# Reading the interface between a minibinder and RuvA

The surface that the binder covered was largely helical: a nonpolar patch of leucine, proline and alanine side chains, bordered by charged residues on nearby strands and loops. It belonged to RuvA from Chloroflexota, a subunit of the Holliday junction branch migration complex. All structures and outcomes described here were computed, and none came from a laboratory measurement.

Target sequence: MARLQGEVLERGPGWLVVQVGGIGLQVTVPLPLAAAARVGEHVSLFTHLLVKEDGIGLYGFASDRDRELFETLLGVSGVGPRAALALLSALGPDALSEAIEQGDADALARAPGVGRKLAGRIVLELRGKLAAPSVPPDQRELVQALQALGYSREEAREALRATDLPADAPLEEKLRAVLSRLAR

Starting binder, a helical design of 94 residues: SEEERRRFVRLLRRDFREQRAELEREGYTDEEVEMAQRYIIRQGFRRGPLAFARMIRARLGLPPEEAAEDAEAVAELRRAYGSGDRFFEALRRQ

Modelled complex:
Amino acid sequence: MARLQGEVLERGPGWLVVQVGGIGLQVTVPLPLAAAARVGEHVSLFTHLLVKEDGIGLYGFASDRDRELFETLLGVSGVGPRAALALLSALGPDALSEAIEQGDADALARAPGVGRKLAGRIVLELRGKLAAPSVPPDQRELVQALQALGYSREEAREALRATDLPADAPLEEKLRAVLSRLAR
Amino acid sequence: SEEERRRFVRLLRRDFREQRAELEREGYTDEEVEMAQRYIIRQGFRRGPLAFARMIRARLGLPPEEAAEDAEAVAELRRAYGSGDRFFEALRRQ
Repeated sequence: MARLQGEVLERGPGWLVVQVGGIGLQVTVPLPLAAAARVGEHVSLFTHLLVKEDGIGLYGFASDRDRELFETLLGVSGVGPRAALALLSALGPDALSEAIEQGDADALARAPGVGRKLAGRIVLELRGKLAAPSVPPDQRELVQALQALGYSREEAREALRATDLPADAPLEEKLRAVLSRLAR
Repeated sequence: SEEERRRFVRLLRRDFREQRAELEREGYTDEEVEMAQRYIIRQGFRRGPLAFARMIRARLGLPPEEAAEDAEAVAELRRAYGSGDRFFEALRRQ
């Protein structure tokens, strides 16, 4: 999995230039991510490198969930990077996943460049196939506990990834550590 | 407290006004500005109350170490609305 961290040197529609050491890397990102960024701000991105016969594209996302959805969408015939980014930009990861699982092609078709036919194909190919959260089995109870406290599944997964937890610690200790990090 | 929540909402609205002015000068549409604001709230809710409070204060040039009361206000807002999208919709109406 590729990660990219650094200072934003430039911002434009759907792209950032991120400084990594002495190198400025242009990263294609969802429009709202680019618009929300400020020059001089530090960003941390989950990246996807797409290699094609006519070039190389580096794509960046605020979360692993967003990147996973992007990669999943690319697997659908007729869905390229532009359409996948448009869907993520317009709906966000939660609403996009929900629309696919509910068969709501009309919601998908509202994204720029996504017509009714393509939206229908996305639903047909992906409904029931969106990946389960990539949470180790021994942490499933932690995710459920965090969700019961009002955190989303994505929030819980992100917090668990960000927290170093001993594999053999009691559930209560793990939960306290994650909640302490989330509160602070 | 309700006063702390109102204070944080005022900070957030100030950040959003400054961002809108900047984005409009760069030619962004109203819809694109709204997408960016919704994104900021989603990221803030995802990262957690203290991180969100510090992010907003830093964007406004305010001391991030004074974020503790704002963090509690964010925690209360997260509980009240349940999601960033619902909070954004509430902000948009009022």

In the starting model, binder residues Leu23, Tyr28, Glu32, Met35, Ala36, Tyr39 and Ile40 lay over the target stretch from Leu31 to Ala36. Around them, binder Glu22 and Glu26 paired with target Arg11, and binder Arg59 met target Ala36 and Arg38. Farther along, binder Arg46 and Arg78 reached target Glu158 and Glu155, respectively.

Every change was made in the binder. Each mutant was built from, and compared with, the best design so far, called the working design.

## 1. Q19M and P49W

Q19M and P49W left the design an about equally good binder in the prediction. On binder helix 1, Gln19 had only grazed target Ala35 and Ala36, whereas methionine settled against the latter. On helix 3, tryptophan reached target Gly150, where proline had made no lasting contact. The extra packing brought no net benefit, and neither change was kept.

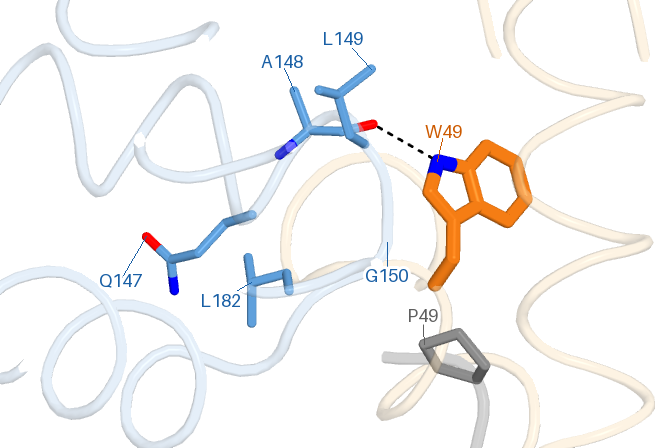
P49W, with the old side chain in gray, the new one in orange, and target residues Gln147 to Gly150 and Leu182 in blue. In every panel, a dashed line is a polar contact in that particular model; some don't hold up in repeat predictions, and the text doesn't count them.

## 2. Q19E and R78K

For Q19E with R78K, predicted affinity came out flat. Binder Glu19 formed salt bridges with target Arg11 and Arg38. On helix 4, however, Lys78 lost the arginine's bridge to target Glu155 and only brushed that residue and Tyr151. A gain may have offset a loss, or neither may have mattered much. The working design stayed as it was.

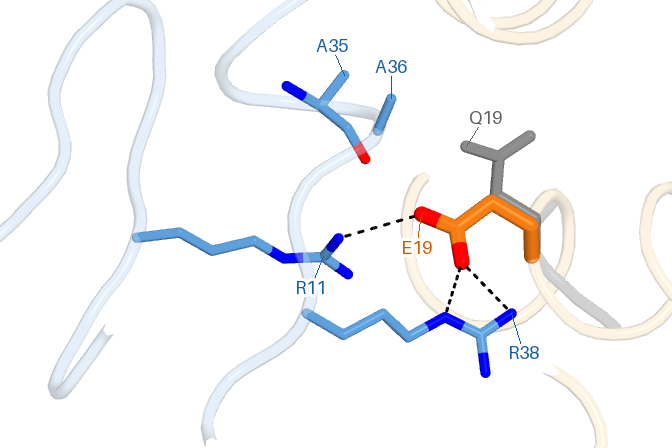
Q19E beside target Arg11, Ala35, Ala36 and Arg38.

## 3. L50Q

With L50Q, recognition of the target was expected to continue essentially unaltered. Leu50, on binder helix 3, had made glancing contact with target Ala183, and glutamine made none that persisted. Such a marginal contact apparently contributed little, and the change was not adopted.

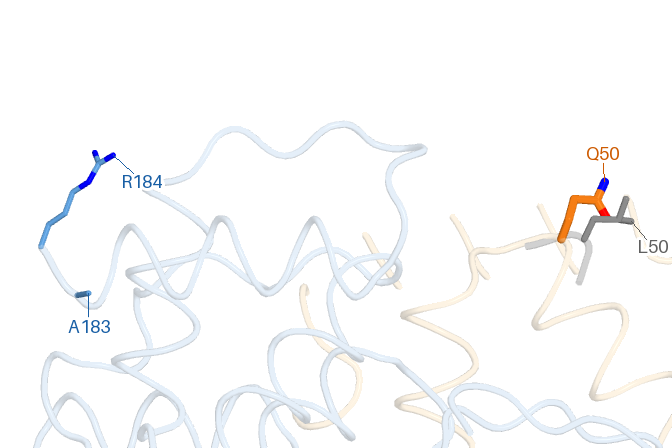
L50Q near target Ala183 and Arg184.

## 4. F45Y and R59I

F45Y and R59I were assessed together, and the computed verdict was a large loss. Phe45, on binder helix 2, had scarcely reached target Glu155. Arg59, on helix 3, had hydrogen-bonded to the backbone of target Ala36 and lain against target Arg38.

An isoleucine side chain cannot donate a hydrogen bond, which made R59I the likelier cause. However, the mutant could not be placed reliably on the target, so its contacts were unknown, and the two effects could not be separated. Both changes were discarded.

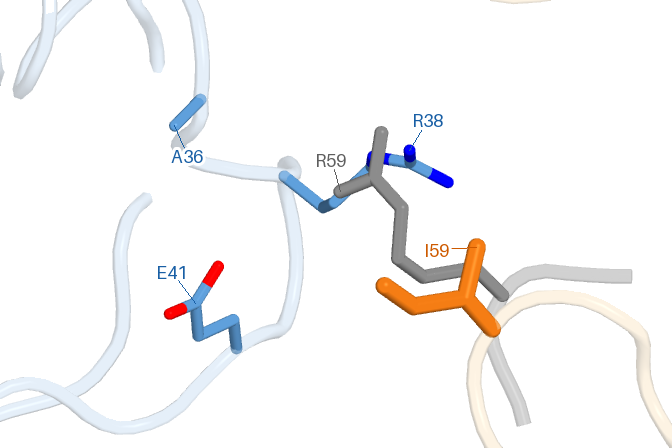
R59I with target Ala36, Arg38 and Glu41.

## 5. E69A

The E69A change spared predicted affinity for the target. Neither glutamate nor alanine at this position on binder helix 4 held a contact with RuvA, consistent with the neutral result. The starting sequence remained the working design.

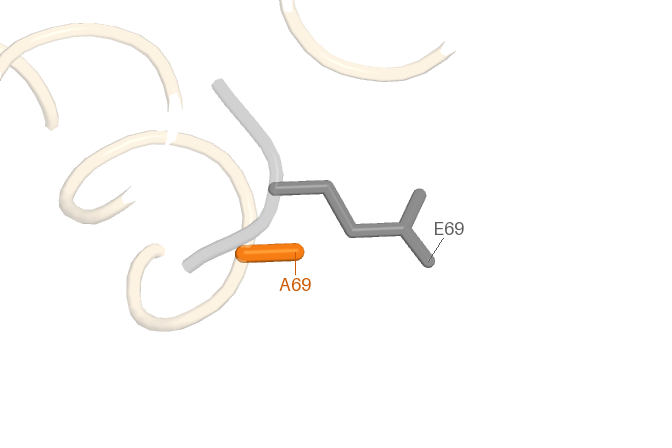
E69A, with no target residue close enough to be drawn.

## 6. D15Y

D15Y made the design a stronger predicted binder. Asp15, on binder helix 1, had no stable partner, and tyrosine only skimmed target Arg38. Elsewhere, binder Arg59 gained a salt bridge with target Glu41, while binder Ala36 eased off target Ala35.

The benefit may therefore have been indirect: removing the aspartate's negative charge, or adding a ring, could have steered binder Arg59 toward its new partner. This mutant became the working design.

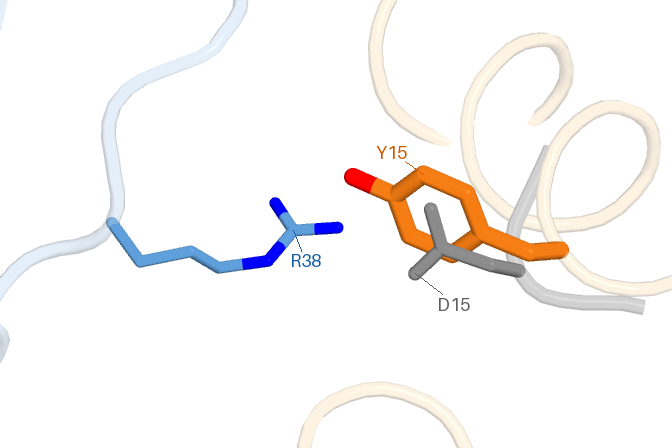
D15Y beside target Arg38.

## 7. E32I and R59D

For E32I with R59D, predicted affinity went sharply down. On binder helix 2, Ile32 kept the contact with target Leu31 and added Pro32. Binder Asp59 formed a salt bridge with target Arg38, but gave up the arginine's bonds to the target's Ala36 backbone and Glu41. The binder shifted, separating its Met35 from target Ser89 and its Tyr39 from target Pro32.

Turning a like-charge pair into a salt bridge can look attractive in isolation, but here it plausibly cost more than it supplied. The share due to E32I was unknown, and neither change was kept.

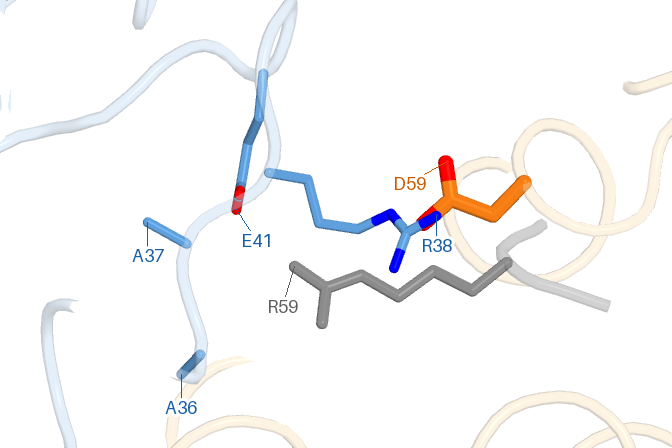
R59D among target Ala36, Ala37, Arg38 and Glu41.

## 8. Y15F and E32Q

With Y15F and E32Q, recognition was predicted to deteriorate. Binder Phe15 brushed target Arg38 as tyrosine had, and binder Gln32 rested on target Leu31 as glutamate had. Binder Arg46 even gained a hydrogen bond to target Ser63. The contacts did not explain the loss, which could have reflected the missing hydroxyl, the missing charge or both. The pair was dropped.

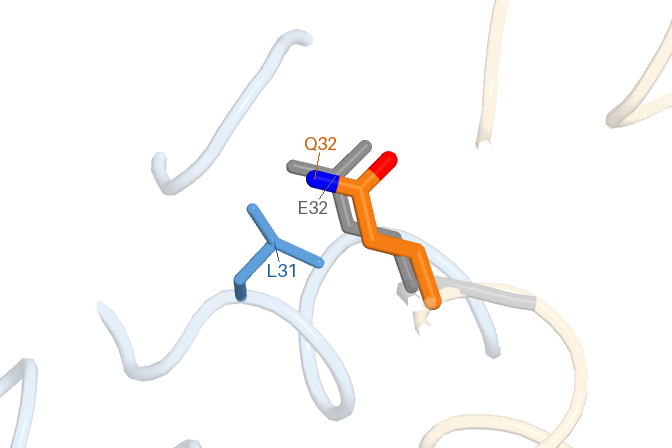
E32Q next to target Leu31.

## 9. R46V and R59G

The computed verdict on R46V with R59G was a heavy loss. In the working design, Arg46 on binder helix 2 only just reached target Ala62, and valine had no regular partner. Binder Gly59 retained a faint contact with target Arg38, but none of the arginine's bonds.

Position 59 had more to lose and probably dominated, especially as glycine also tends to destabilize helices. The mutant was set aside.

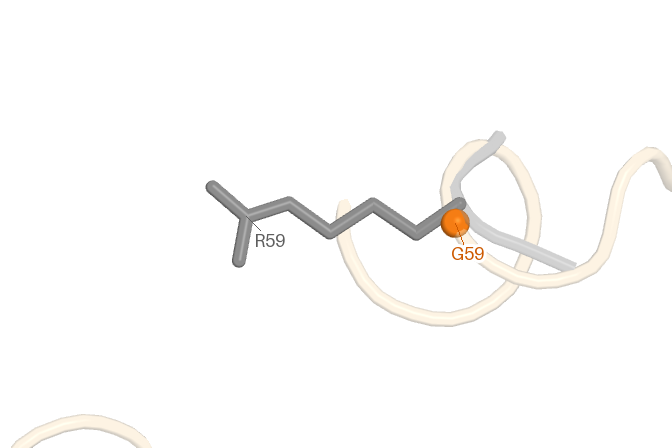
R59G, with the old binder laid onto the new pose and no target residue near enough to draw.

## 10. R46W and R59A

Together, R46W and R59A compromised predicted affinity. Binder Trp46 exchanged a light touch on target Ala62 for packing against target Arg65 and Ser134 to Pro137. Binder Ala59 lost the arginine's bonds and merely grazed target Arg38. The binder moved, bringing its Arg42 onto target Gly92 and its Arg78 into a salt bridge with target Asp138.

The decline was milder than in the earlier mutants lacking Arg59, perhaps because the new contacts partly compensated. Neither change was carried forward.

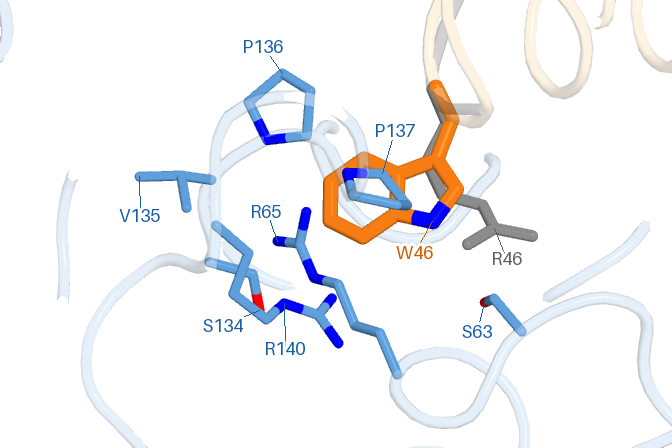
R46W with target Ser63, Arg65, Ser134 to Pro137 and Arg140, the old binder overlaid on the new pose.

## 11. I40F

I40F left the design a weaker binder in the model. Ile40, on binder helix 2, had rested on target Ala36, whereas phenylalanine found no lasting contact. Binder Met35 also lost its packing against target Pro32 and Ser89. The ring was probably a poor fit for the space: a larger nonpolar side chain need not make more contact. Isoleucine was retained.

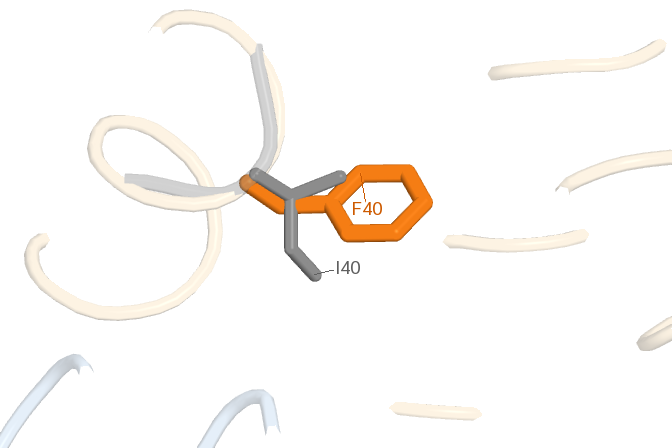
I40F, with the old binder superimposed on the new pose and no target residue within drawing range.

## 12. E26S

For E26S, predicted affinity went down. Glu26, on binder helix 1, had formed a salt bridge with target Arg11, and the short, neutral serine held no contact at all. Binder Arg46 picked up packing against target Glu154, which apparently did not replace the lost charge pair. The change was rejected.

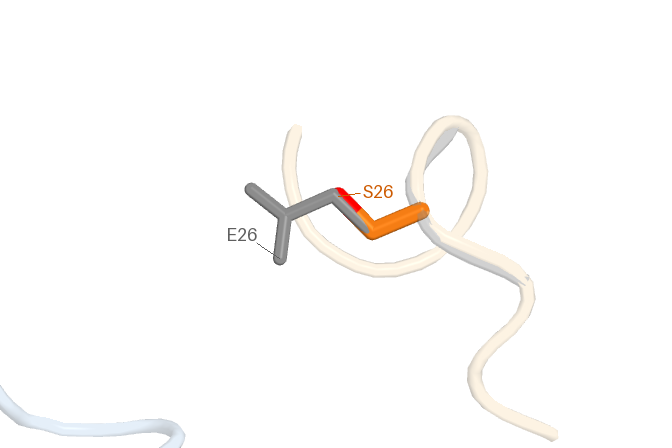
E26S, with the old binder laid over the new pose and no target residue close enough to show.

## 13. E26V

With E26V, recognition was again expected to worsen. Valine likewise lost the bridge to target Arg11 and found no substitute. Since a polar and a nonpolar replacement had both fared worse, the likely common cause was the loss of glutamate's charge and reach. Binder Glu26 stayed.

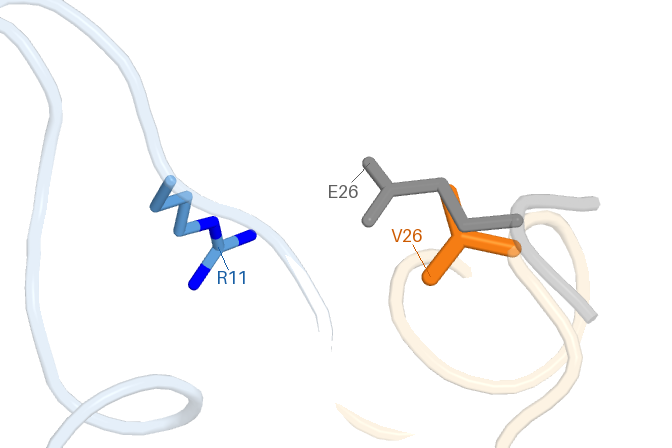
E26V near target Arg11.

## 14. A36G

For A36G, the modelled verdict was a loss. Binder Ala36, on helix 2, had lightly touched target Pro32 and Ala35, and glycine did the same. Binder Tyr28 gained a hydrogen bond to the backbone of target Gly12. These contacts offered no explanation, although glycine's flexibility may have loosened the helix carrying much of the interface. Alanine was kept.

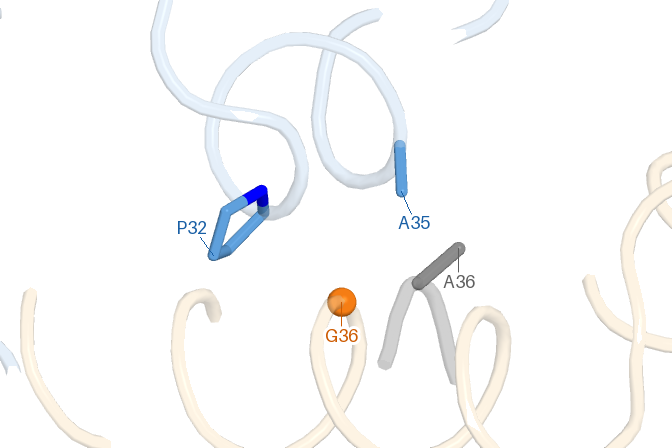
A36G opposite target Pro32 and Ala35.

## 15. E26I and Q43S

The combination of E26I and Q43S severely compromised predicted affinity. Binder Ile26 lay against target Arg11 but could not pair with its charge. On helix 2, Ser43 lost glutamine's slight contact with target Ala62. The binder's loop residue Tyr28 gained packing on target Pro13 and hydrogen bonds to the backbone of target Leu31 and Ala35.

As with serine and valine at position 26, the missing salt bridge was a likely cause, though Q43S may have deepened the loss. Both changes were discarded.

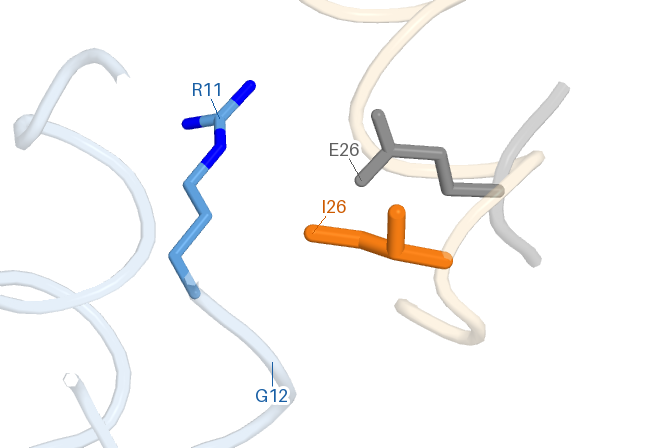
E26I beside target Arg11 and Gly12.

## 16. Q19L and V74I

Q19L and V74I made the design a stronger binder by prediction. Binder Leu19 grazed target Ala35, where glutamine had grazed both Ala35 and Ala36. Position 74, on binder helix 4, made no sustained target contact with either side chain.

The contacts did not account for the gain. Better helix stability or internal packing was possible, but neither change could be credited alone. Both entered the working design.

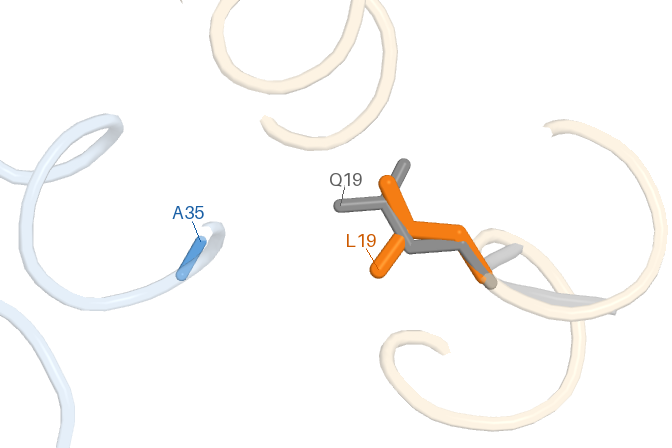
Q19L near target Ala35, with the old binder overlaid on the new pose.

## 17. E4A

For E4A, computed affinity stayed about level. This position, near the start of binder helix 1, did not engage the target as either glutamate or alanine, so its charge seemed to matter little. The change was not taken up.

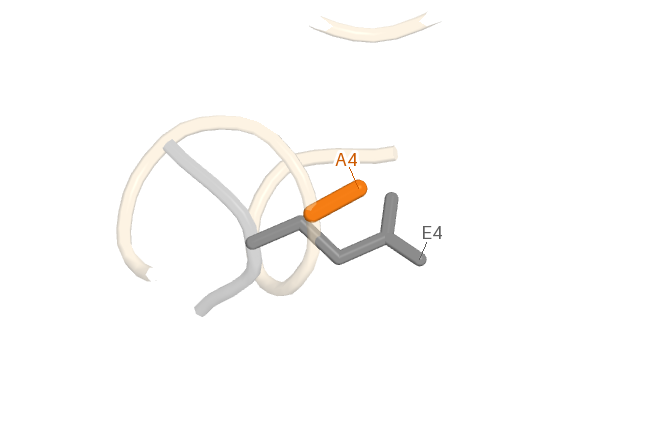
E4A, with no target residue near enough to appear.

## 18. Q43E

With Q43E, recognition of the target was predicted to improve. Binder Gln43 had brushed target Ala62, whereas glutamate sat near target Asp66, a like-charge pairing that would normally be unfavorable. Neighboring binder Arg42 gained packing against target Gly92.

The glutamate's own contacts did not explain the improvement, which may have come from a local adjustment of helix 2. The change was kept.

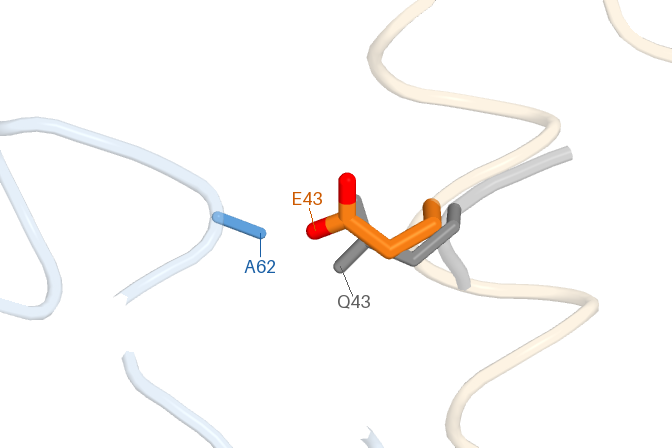
Q43E near target Ala62.

## What the target wanted from a binder

The best design overall was mutant 18, which carried D15Y, Q19L, Q43E and V74I. It was predicted to bind far better than the starting design, and its interface was modelled with confidence.

Final sequence: SEEERRRFVRLLRRYFRELRAELEREGYTDEEVEMAQRYIIREGFRRGPLAFARMIRARLGLPPEEAAEDAEAIAELRRAYGSGDRFFEALRRQ

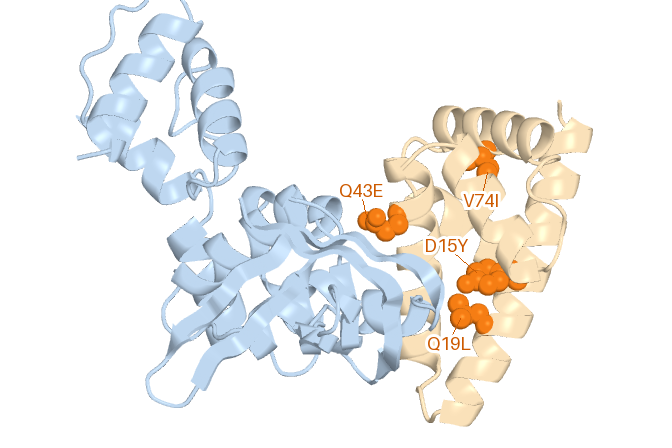
The whole final complex, with the target in pale blue, the binder in pale orange and the side chains that differ from the start as orange spheres.

The predictions favored a close-fitting, mostly nonpolar face over target Leu31 to Ala36. Binder Leu23, Tyr28, Met35, Tyr39 and Ile40 supplied it, although only Ile40 among these was varied. Binder Glu32 also packed there, and was replaced only in double mutants, both of which fared worse. On this face, the predictions argued against phenylalanine at binder position 40 and glycine at position 36.

At the rim, they favored long, charged side chains. Binder Glu26 paired with target Arg11, alongside the untested Glu22, and none of the neutral replacements tried matched it. Binder Arg59 linked the target's Ala36 backbone to Glu41. Every mutant lacking it fared worse, although each carried a second change, so its closeness to target Arg38 was a poor reason to remove it.

The predicted gains came from positions with little direct contact: tyrosine at binder position 15, glutamate at 43, and leucine at 19 together with isoleucine at 74. Overall, the predictions favored refining these outlying positions while preserving the nonpolar face, Glu26 and Arg59, and they disfavored trading those two residues' polar bonds for extra packing.